Shaping a minibinder against an FkbM family methyltransferase

The target was a bacterial methyltransferase of the FkbM family, or possibly one domain of it. The site was broad, spanning exposed strands and helices rich in hydrophobic side chains.

The target sequence: MEVTSIDEFLQGKEVTFIKMDIEGAELEALKGAENTIKRYKPKLAICTYHKPMDIVNIPIYLKSIVPEYNIYLRHYSYGPLDTVCYAVYE

The starting minibinder, 92 residues long: ERRLHEEDIAARPLTEAEKRRIVAETRARFASKGAELLEARQAGPDLPNILVLRFRVPADIKPEEVEPIPVRVRPNGDSGSGPGTVEVRLPQ

Co-folded model of the target and the binder:
């Protein structure tokens, strides 16, 4: 129960929001949630600053599986660039 | 053709130099995948720290191929979630 893919953890149950801050494994974790995301289109908050290309690769992946997502990227100005990808289905 | 929007920080206003740097760095990374910056603008007069960037993304761009991994899932967790976890929120 402690370590599993999101698809296996939920087993088809509805989810309204997913937040990820997993130190560079975000895209891989999203792949493990693909069926849940396609089905329920939850709001997402995904860290994109752990790998250089996550700011591009994560939005591209999300739009490929849910073209209807509106994607927003937020930078924090405290130090090194901190970016979070938000996806919202409307 | 898909369009992507970027929002910037909520903490404090960005300087003009910071805005230019963020736009240039983001543009370069999207350009490495063939995406073209079409527009960069401030979201509104009341949102001086939020930028809107519009990109044209090639229709044939392919997502990065990765293997799914297991993660530690924290259902319905409070805002005190630590790094290294995935928080999910279930409907009430």
């Amino acid at each position: 129960m402690e370590v599993t893919s999101i698809d296996e953890f939920l087993q088809g149950k509805e989810v309204t929001f997913i937040k990820m801050d997993i130190e560079g494994a975000e895209l891989e974790a999203l792949k493990g949630a693909e069926n849940t995301i396609k089905r329920y289109k939850p709001k997402l908050a995904i860290c994109t600053y752990h790998k250089p290309m996550d700011i591009v690769n994560i939005p591209i992946y999300l739009k490929s599986i849910v073209p209807e997502y509106n994607i927003y990227l937020r930078h924090y100005s405290y130090g090194p660039l901190d970016t979070v990808c938000y996806a919202v289905y409307e | 053709e898909r369009r992507l929007h970027e929002e910037d920080i909520a903490a404090r206003p960005l300087t003009e130099a910071e805005k230019r740097r963020i736009v240039a760095e983001t543009r370069a990374r999207f350009a490495s995948k063939g995406a073209e910056l079409l527009e960069a603008r401030q979201a509104g007069p009341d949102l001086p720290n939020i930028l809107v960037l519009r990109f044209r993304v090639p229709a044939d761009i392919k997502p990065e191929e990765v293997e799914p991994i297991p993660v530690r899932v924290r259902p319905n967790g409070d805002s005190g979630s630590g790094p290294g976890t995935v928080e999910v929120r279930l409907p009430q």

At the outset, the binder's fourth and fifth strands made backbone hydrogen bonds with the target at T4 and between T16 and D21. A binder loop lay along target L27, E28 and K31, while the first helix and first strand approached the target around M53, V56, H75 and Y76. Every structure and every change in binding described here was computed, not measured. Each design was compared with its parent, the best design up to that point.

Design 1. The substitution R12G removed a loop side chain that had rested against target S77. With it, the target was predicted to find the binder an essentially unchanged partner. The glycine made no lasting contact, which suggested that the arginine had contributed little. The parent was kept.

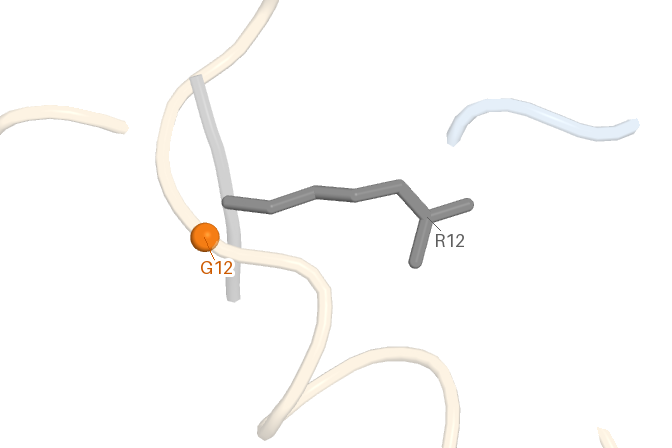
R12G, with the old binder overlaid on the new pose; close-ups show the old side chain in gray, the new in orange and target residues in blue, though none is near enough here. Dashes in these pictures mark polar contacts in a single prediction; only those that persist from model to model count as bonds in the text.

Design 2. P70R replaced a loop proline that lay against target V3 and T4. Predicted binding stayed about the same. The arginine kept both contacts and added a hydrogen bond to the V3 backbone and a salt bridge with target E8. The cost of ordering and desolvating a long, charged side chain may have cancelled those gains, and the substitution was set aside.

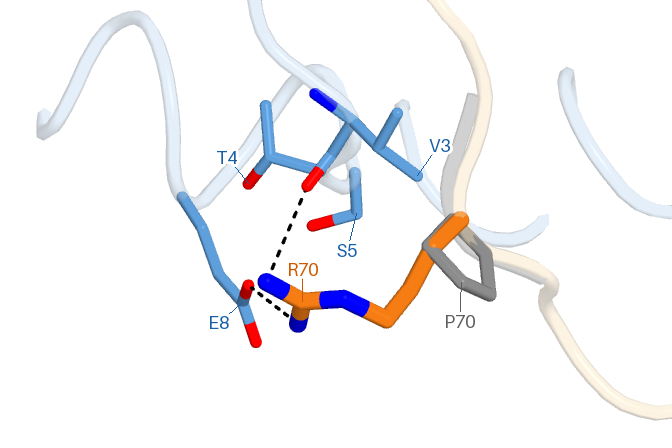
P70R with target V3, T4, S5 and E8.

Design 3. P68Y put a tyrosine in the same loop, where proline had touched target K31. The binder's modelled hold loosened greatly, and the parent stayed. This design could not be placed reliably on the target, so no contacts explained the loss. Perhaps the loop needed the stiffness of proline, or lacked room for an aromatic ring.

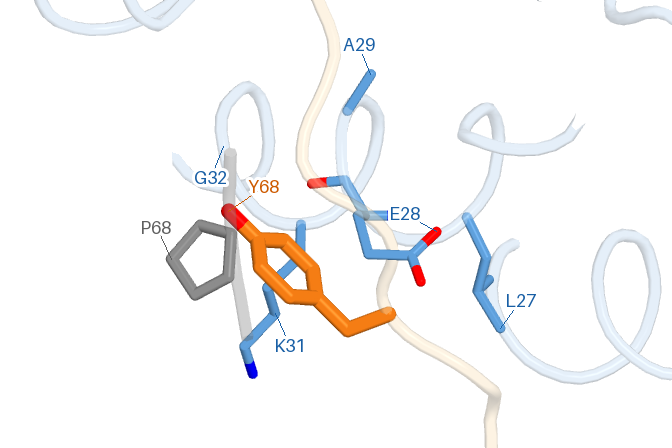
P68Y, overlaid on the parent's pose, with target L27, E28, K31 and G32.

Design 4. I22Q changed an isoleucine in the first helix that leaned on target H75. Taken on its own, it appeared neutral for predicted binding. The glutamine only grazed H75, so the original contact was probably dispensable. It was not carried forward.

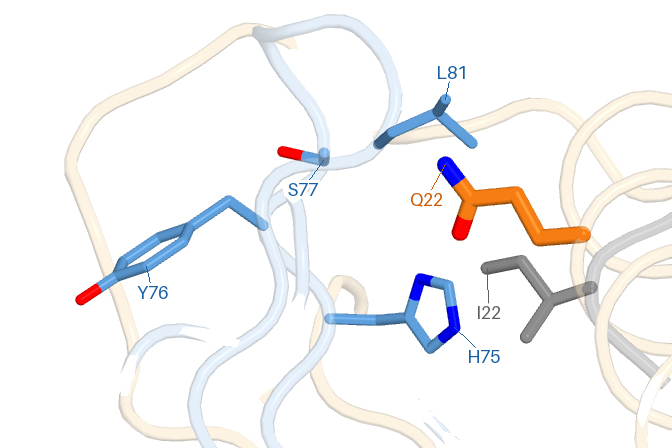
I22Q with target H75, Y76, S77 and L81.

Design 5. D8Y replaced a first-strand aspartate that had only brushed target R74. Against the parent, it was predicted to make a far better binder. The tyrosine settled against target H75, and binder L14 reached target Y78, although binder I9 and I22 lost their contacts with target Y76 and H75. A broad ring probably covered this surface in a way that a short carboxylate could not. This design became the parent.

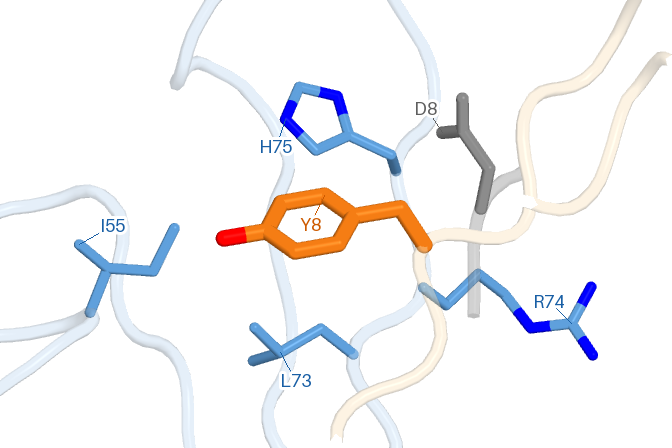
D8Y with target I55, L73, R74 and H75.

Design 6. G84A added a methyl group to a fifth-strand glycine whose backbone was hydrogen-bonded to that of target D21. It yielded a looser binder in the prediction and was dropped. The alanine bonded to the backbone of target T16 instead, and binder R12 lost touch with target Y78. The change of partner suggested that the strand had been displaced, perhaps because the original pairing needed the small size or flexibility of glycine.

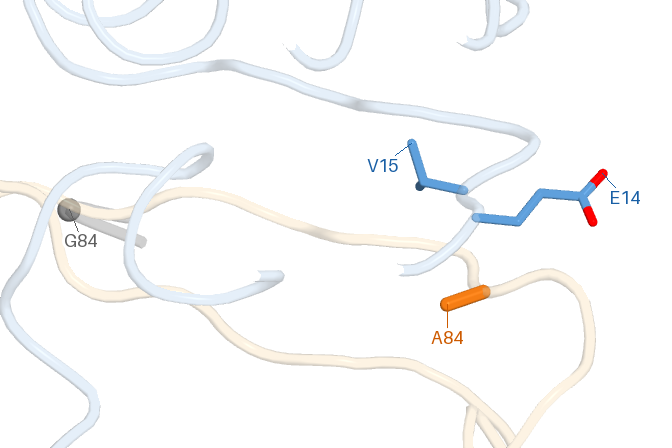
G84A, with the old binder overlaid on the new pose, near target E14 and V15.

Design 7. V86I enlarged a fifth-strand valine nestled among target I6, M20 and I22. The target was expected to find this much the same partner. Isoleucine met the same residues, while binder I69 lost a backbone hydrogen bond to target E28. The hydrophobic patch seemed to accept the extra carbon without rewarding it, and valine stayed.

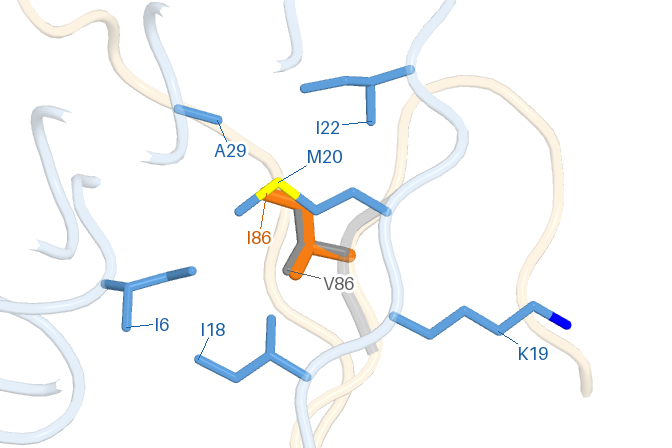
V86I with target I6, I18, M20 and I22.

Design 8. E6Y/V73I/R74K altered the first and fourth strands. Binder E6 had touched target L73, binder V73 had touched target F9, and binder R74 had no steady partner. Predicted binding improved, and all three substitutions were carried forward. The new tyrosine lay against target L73 and H75, and its neighbors E7, Y8 and I9 gained contacts with target R74, S77 and Y76, respectively. The isoleucine reached target T4, I6 and F9 and made a backbone hydrogen bond with E2, while the lysine remained unengaged. Fuller packing on either strand could have been responsible, but no substitution was tested alone.

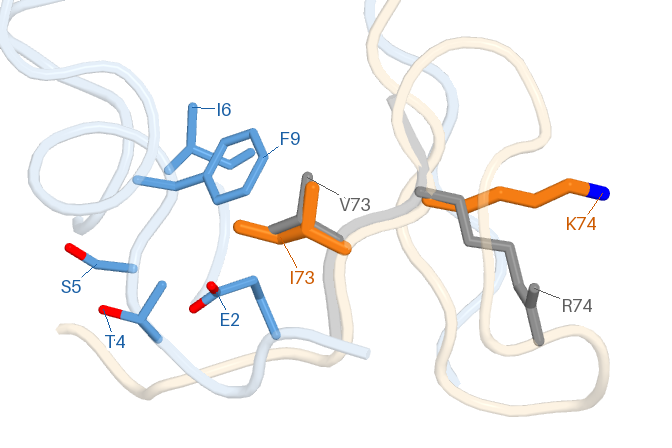
V73I/R74K with target E2, T4, I6 and F9.

Design 9. E64N/V66A/V86L changed two loop residues and one in the fifth strand. Binder E64 had touched target L27, V66 had covered target L27, E28 and K31, and V86 had sat among target I6, M20 and I22. With these substitutions present, the computed hold loosened sharply, and the parent was retained. Yet all those contacts survived, both new loop residues hydrogen-bonded to target K31, and the asparagine reached target N57. The contacts therefore did not explain the result. Alanine may have been too small or leucine the wrong shape, but no single substitution could be blamed.

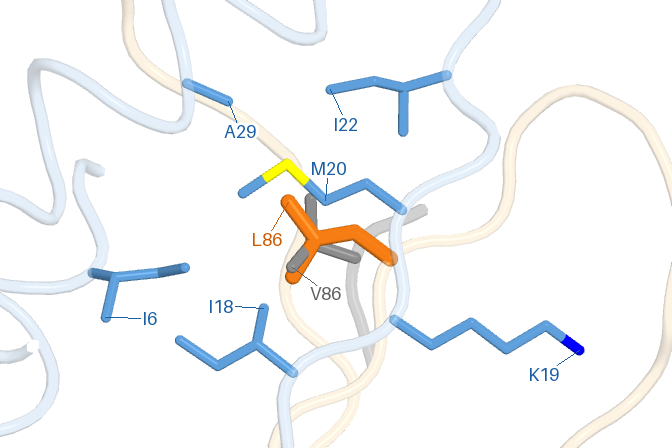
V86L with target I6, I18, M20 and I22.

Design 10. V86N placed an amide where valine had met target I6, M20 and I22. By itself, it appeared to disfavor predicted binding strongly, and it was discarded. The asparagine found no stable contact, the binder shifted, and binder V66, V71 and I73 lost contacts with target K31, A29 and T4. Since isoleucine had been tolerated, the likely problem was polarity: an amide buried against hydrophobic side chains gives up its hydrogen bonds to water and gets little back.

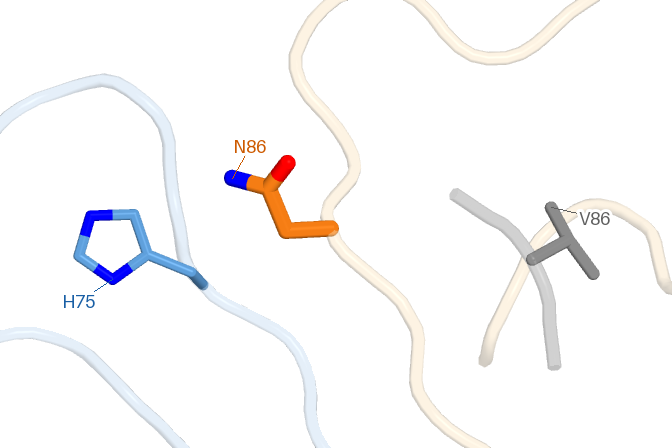
V86N, with the old binder overlaid on the new pose, near target H75.

Design 11. P68L/V71Y/V88Y enlarged three binder residues. The loop proline had touched target K31, V71 in the fourth strand had paired with target T4 and rested on A29, and V88 in the fifth had met target I6. The result was predicted to be a far poorer binder than the parent, which stayed. No trustworthy bound arrangement emerged. The tyrosines may have crowded spaces suited to valine, though losing P68, as in design 3, might have been enough.

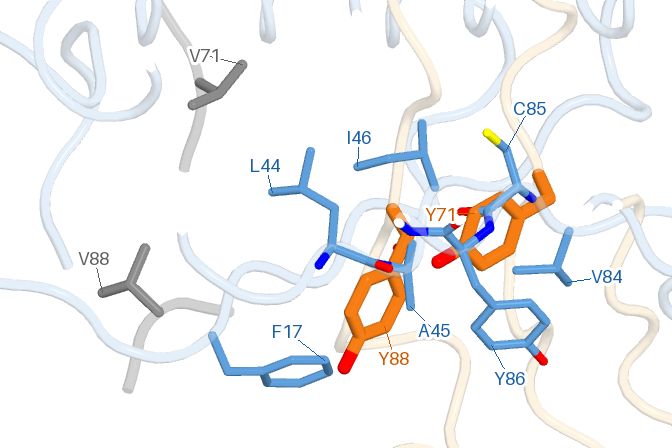
V71Y/V88Y, overlaid on the parent's pose, with target residues including F17, L44, I46 and Y86.

Design 12. V66E replaced the loop valine lying across target L27, E28 and K31. It gave a looser binder in the model and was not kept. The glutamate touched the same residues but brought its negative charge close to target E28, making repulsion a likely cause. Nearby, binder E64 left target L27 for K31 and N57.

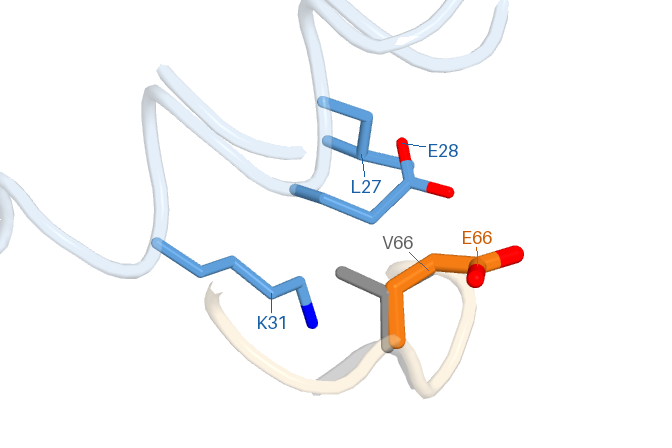
V66E with target L27, E28 and K31.

Design 13. R89H changed a fifth-strand arginine that made backbone hydrogen bonds with target T16 and F17 and lay against F17. The target was predicted to find it a roughly equal partner. Histidine preserved all of these interactions, probably because they depended mostly on the backbone. The parent was kept.

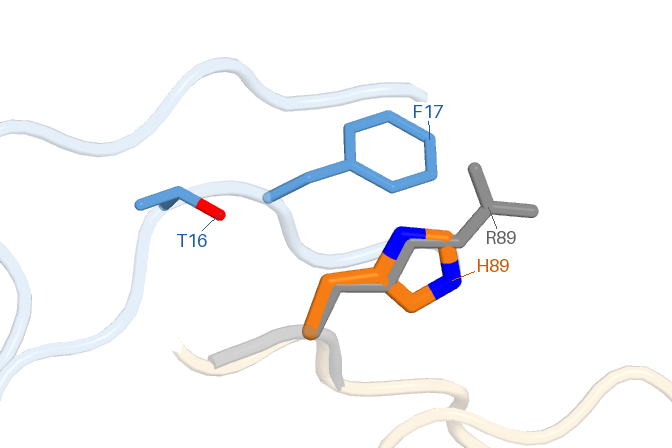
R89H with target T16 and F17.

Design 14. K33L replaced a lysine in the first helix that rested on target M53, V56 and I60. With leucine introduced, computed binding improved. It fitted against target P52, M53 and V56. Binder L4 and V57 also gained contact with target V56, and binder F30 with target L73, while the binder's N-terminal end let go of target K63 and I71. This largely nonpolar surface probably suited leucine better than a side chain ending in a charge. The substitution was carried forward.

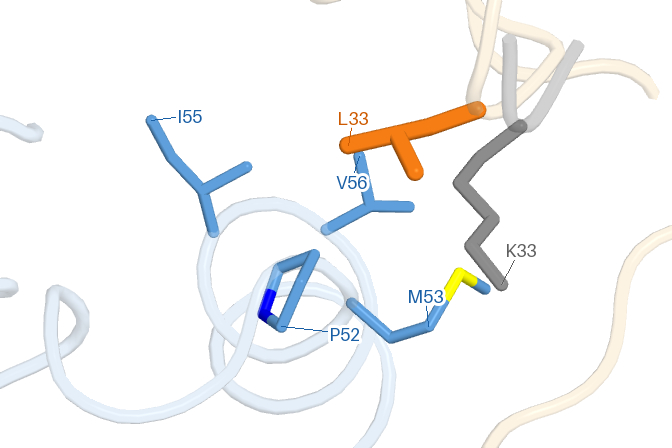
K33L, with the old binder overlaid on the new pose, beside target P52, M53, I55 and V56.

Design 15. T85A trimmed a fifth-strand threonine whose backbone paired with target D21. The predicted hold remained about as it was. The alanine only skimmed target M1, K19, D21 and I22, so the threonine seemed unnecessary, though the contacts did not show why losing the hydrogen bond cost so little. The parent stayed.

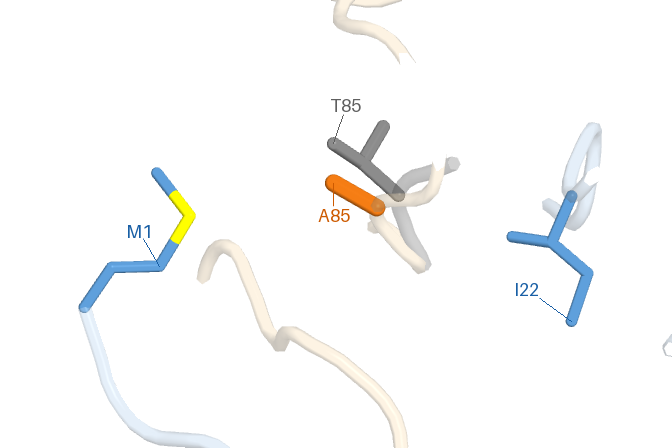
T85A with target M1 and I22.

Design 16. K62N changed a loop lysine in glancing contact with target N57 and I60. Taken alone, it appeared to make little difference to predicted binding and was not adopted. The asparagine just brushed N57, consistent with a position on the fringe of the interface.

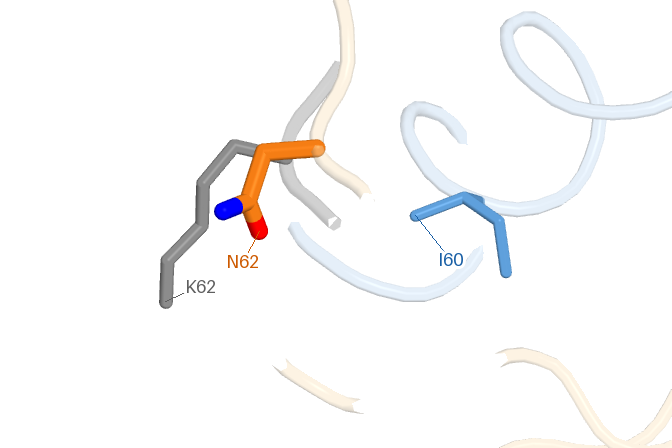
K62N with target I60.

The best overall was design 14, which carried E6Y/D8Y/K33L/V73I/R74K. It was predicted to bind far better than the starting minibinder, and its interface was modelled with confidence.

Its sequence: ERRLHYEYIAARPLTEAEKRRIVAETRARFASLGAELLEARQAGPDLPNILVLRFRVPADIKPEEVEPIPVRIKPNGDSGSGPGTVEVRLPQ

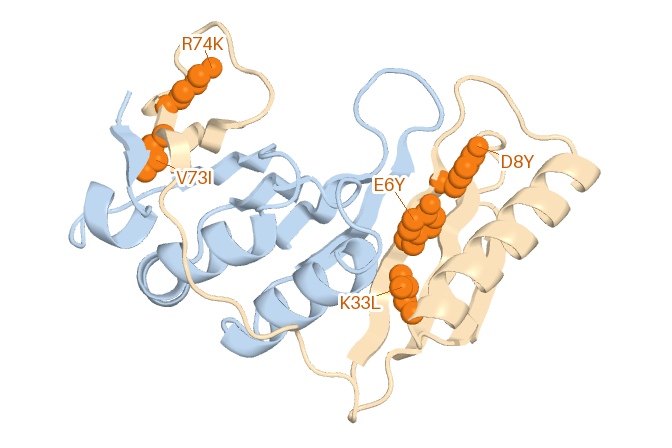
The final complex, with the target in pale blue, the binder in pale orange and the side chains that differ from the start as orange spheres.

What, then, did this target want from a binder? The predictions favored paired strands supported by well-fitted nonpolar side chains. The binder's first strand paired with the target from L73 to S77 and did best with aromatic rings beside target H75. The clearest case was tyrosine at binder position 8, whereas tyrosine at 6 and isoleucine at 73, the latter facing target I6 and F9, were supported only as part of a group. The predictions also favored leucine at binder position 33, against target P52, M53 and V56, and valine or isoleucine at 86, against target I6, M20 and I22. Binder V66, P68 and G84 were best left alone.

They argued against a polar residue at binder position 86 and a negative charge at 66, beside target E28, and less certainly against bulky rings at 71 and 88. The substitutions tried at binder positions 12, 22, 62, 70, 85 and 89 made little predicted difference, even when one added a salt bridge.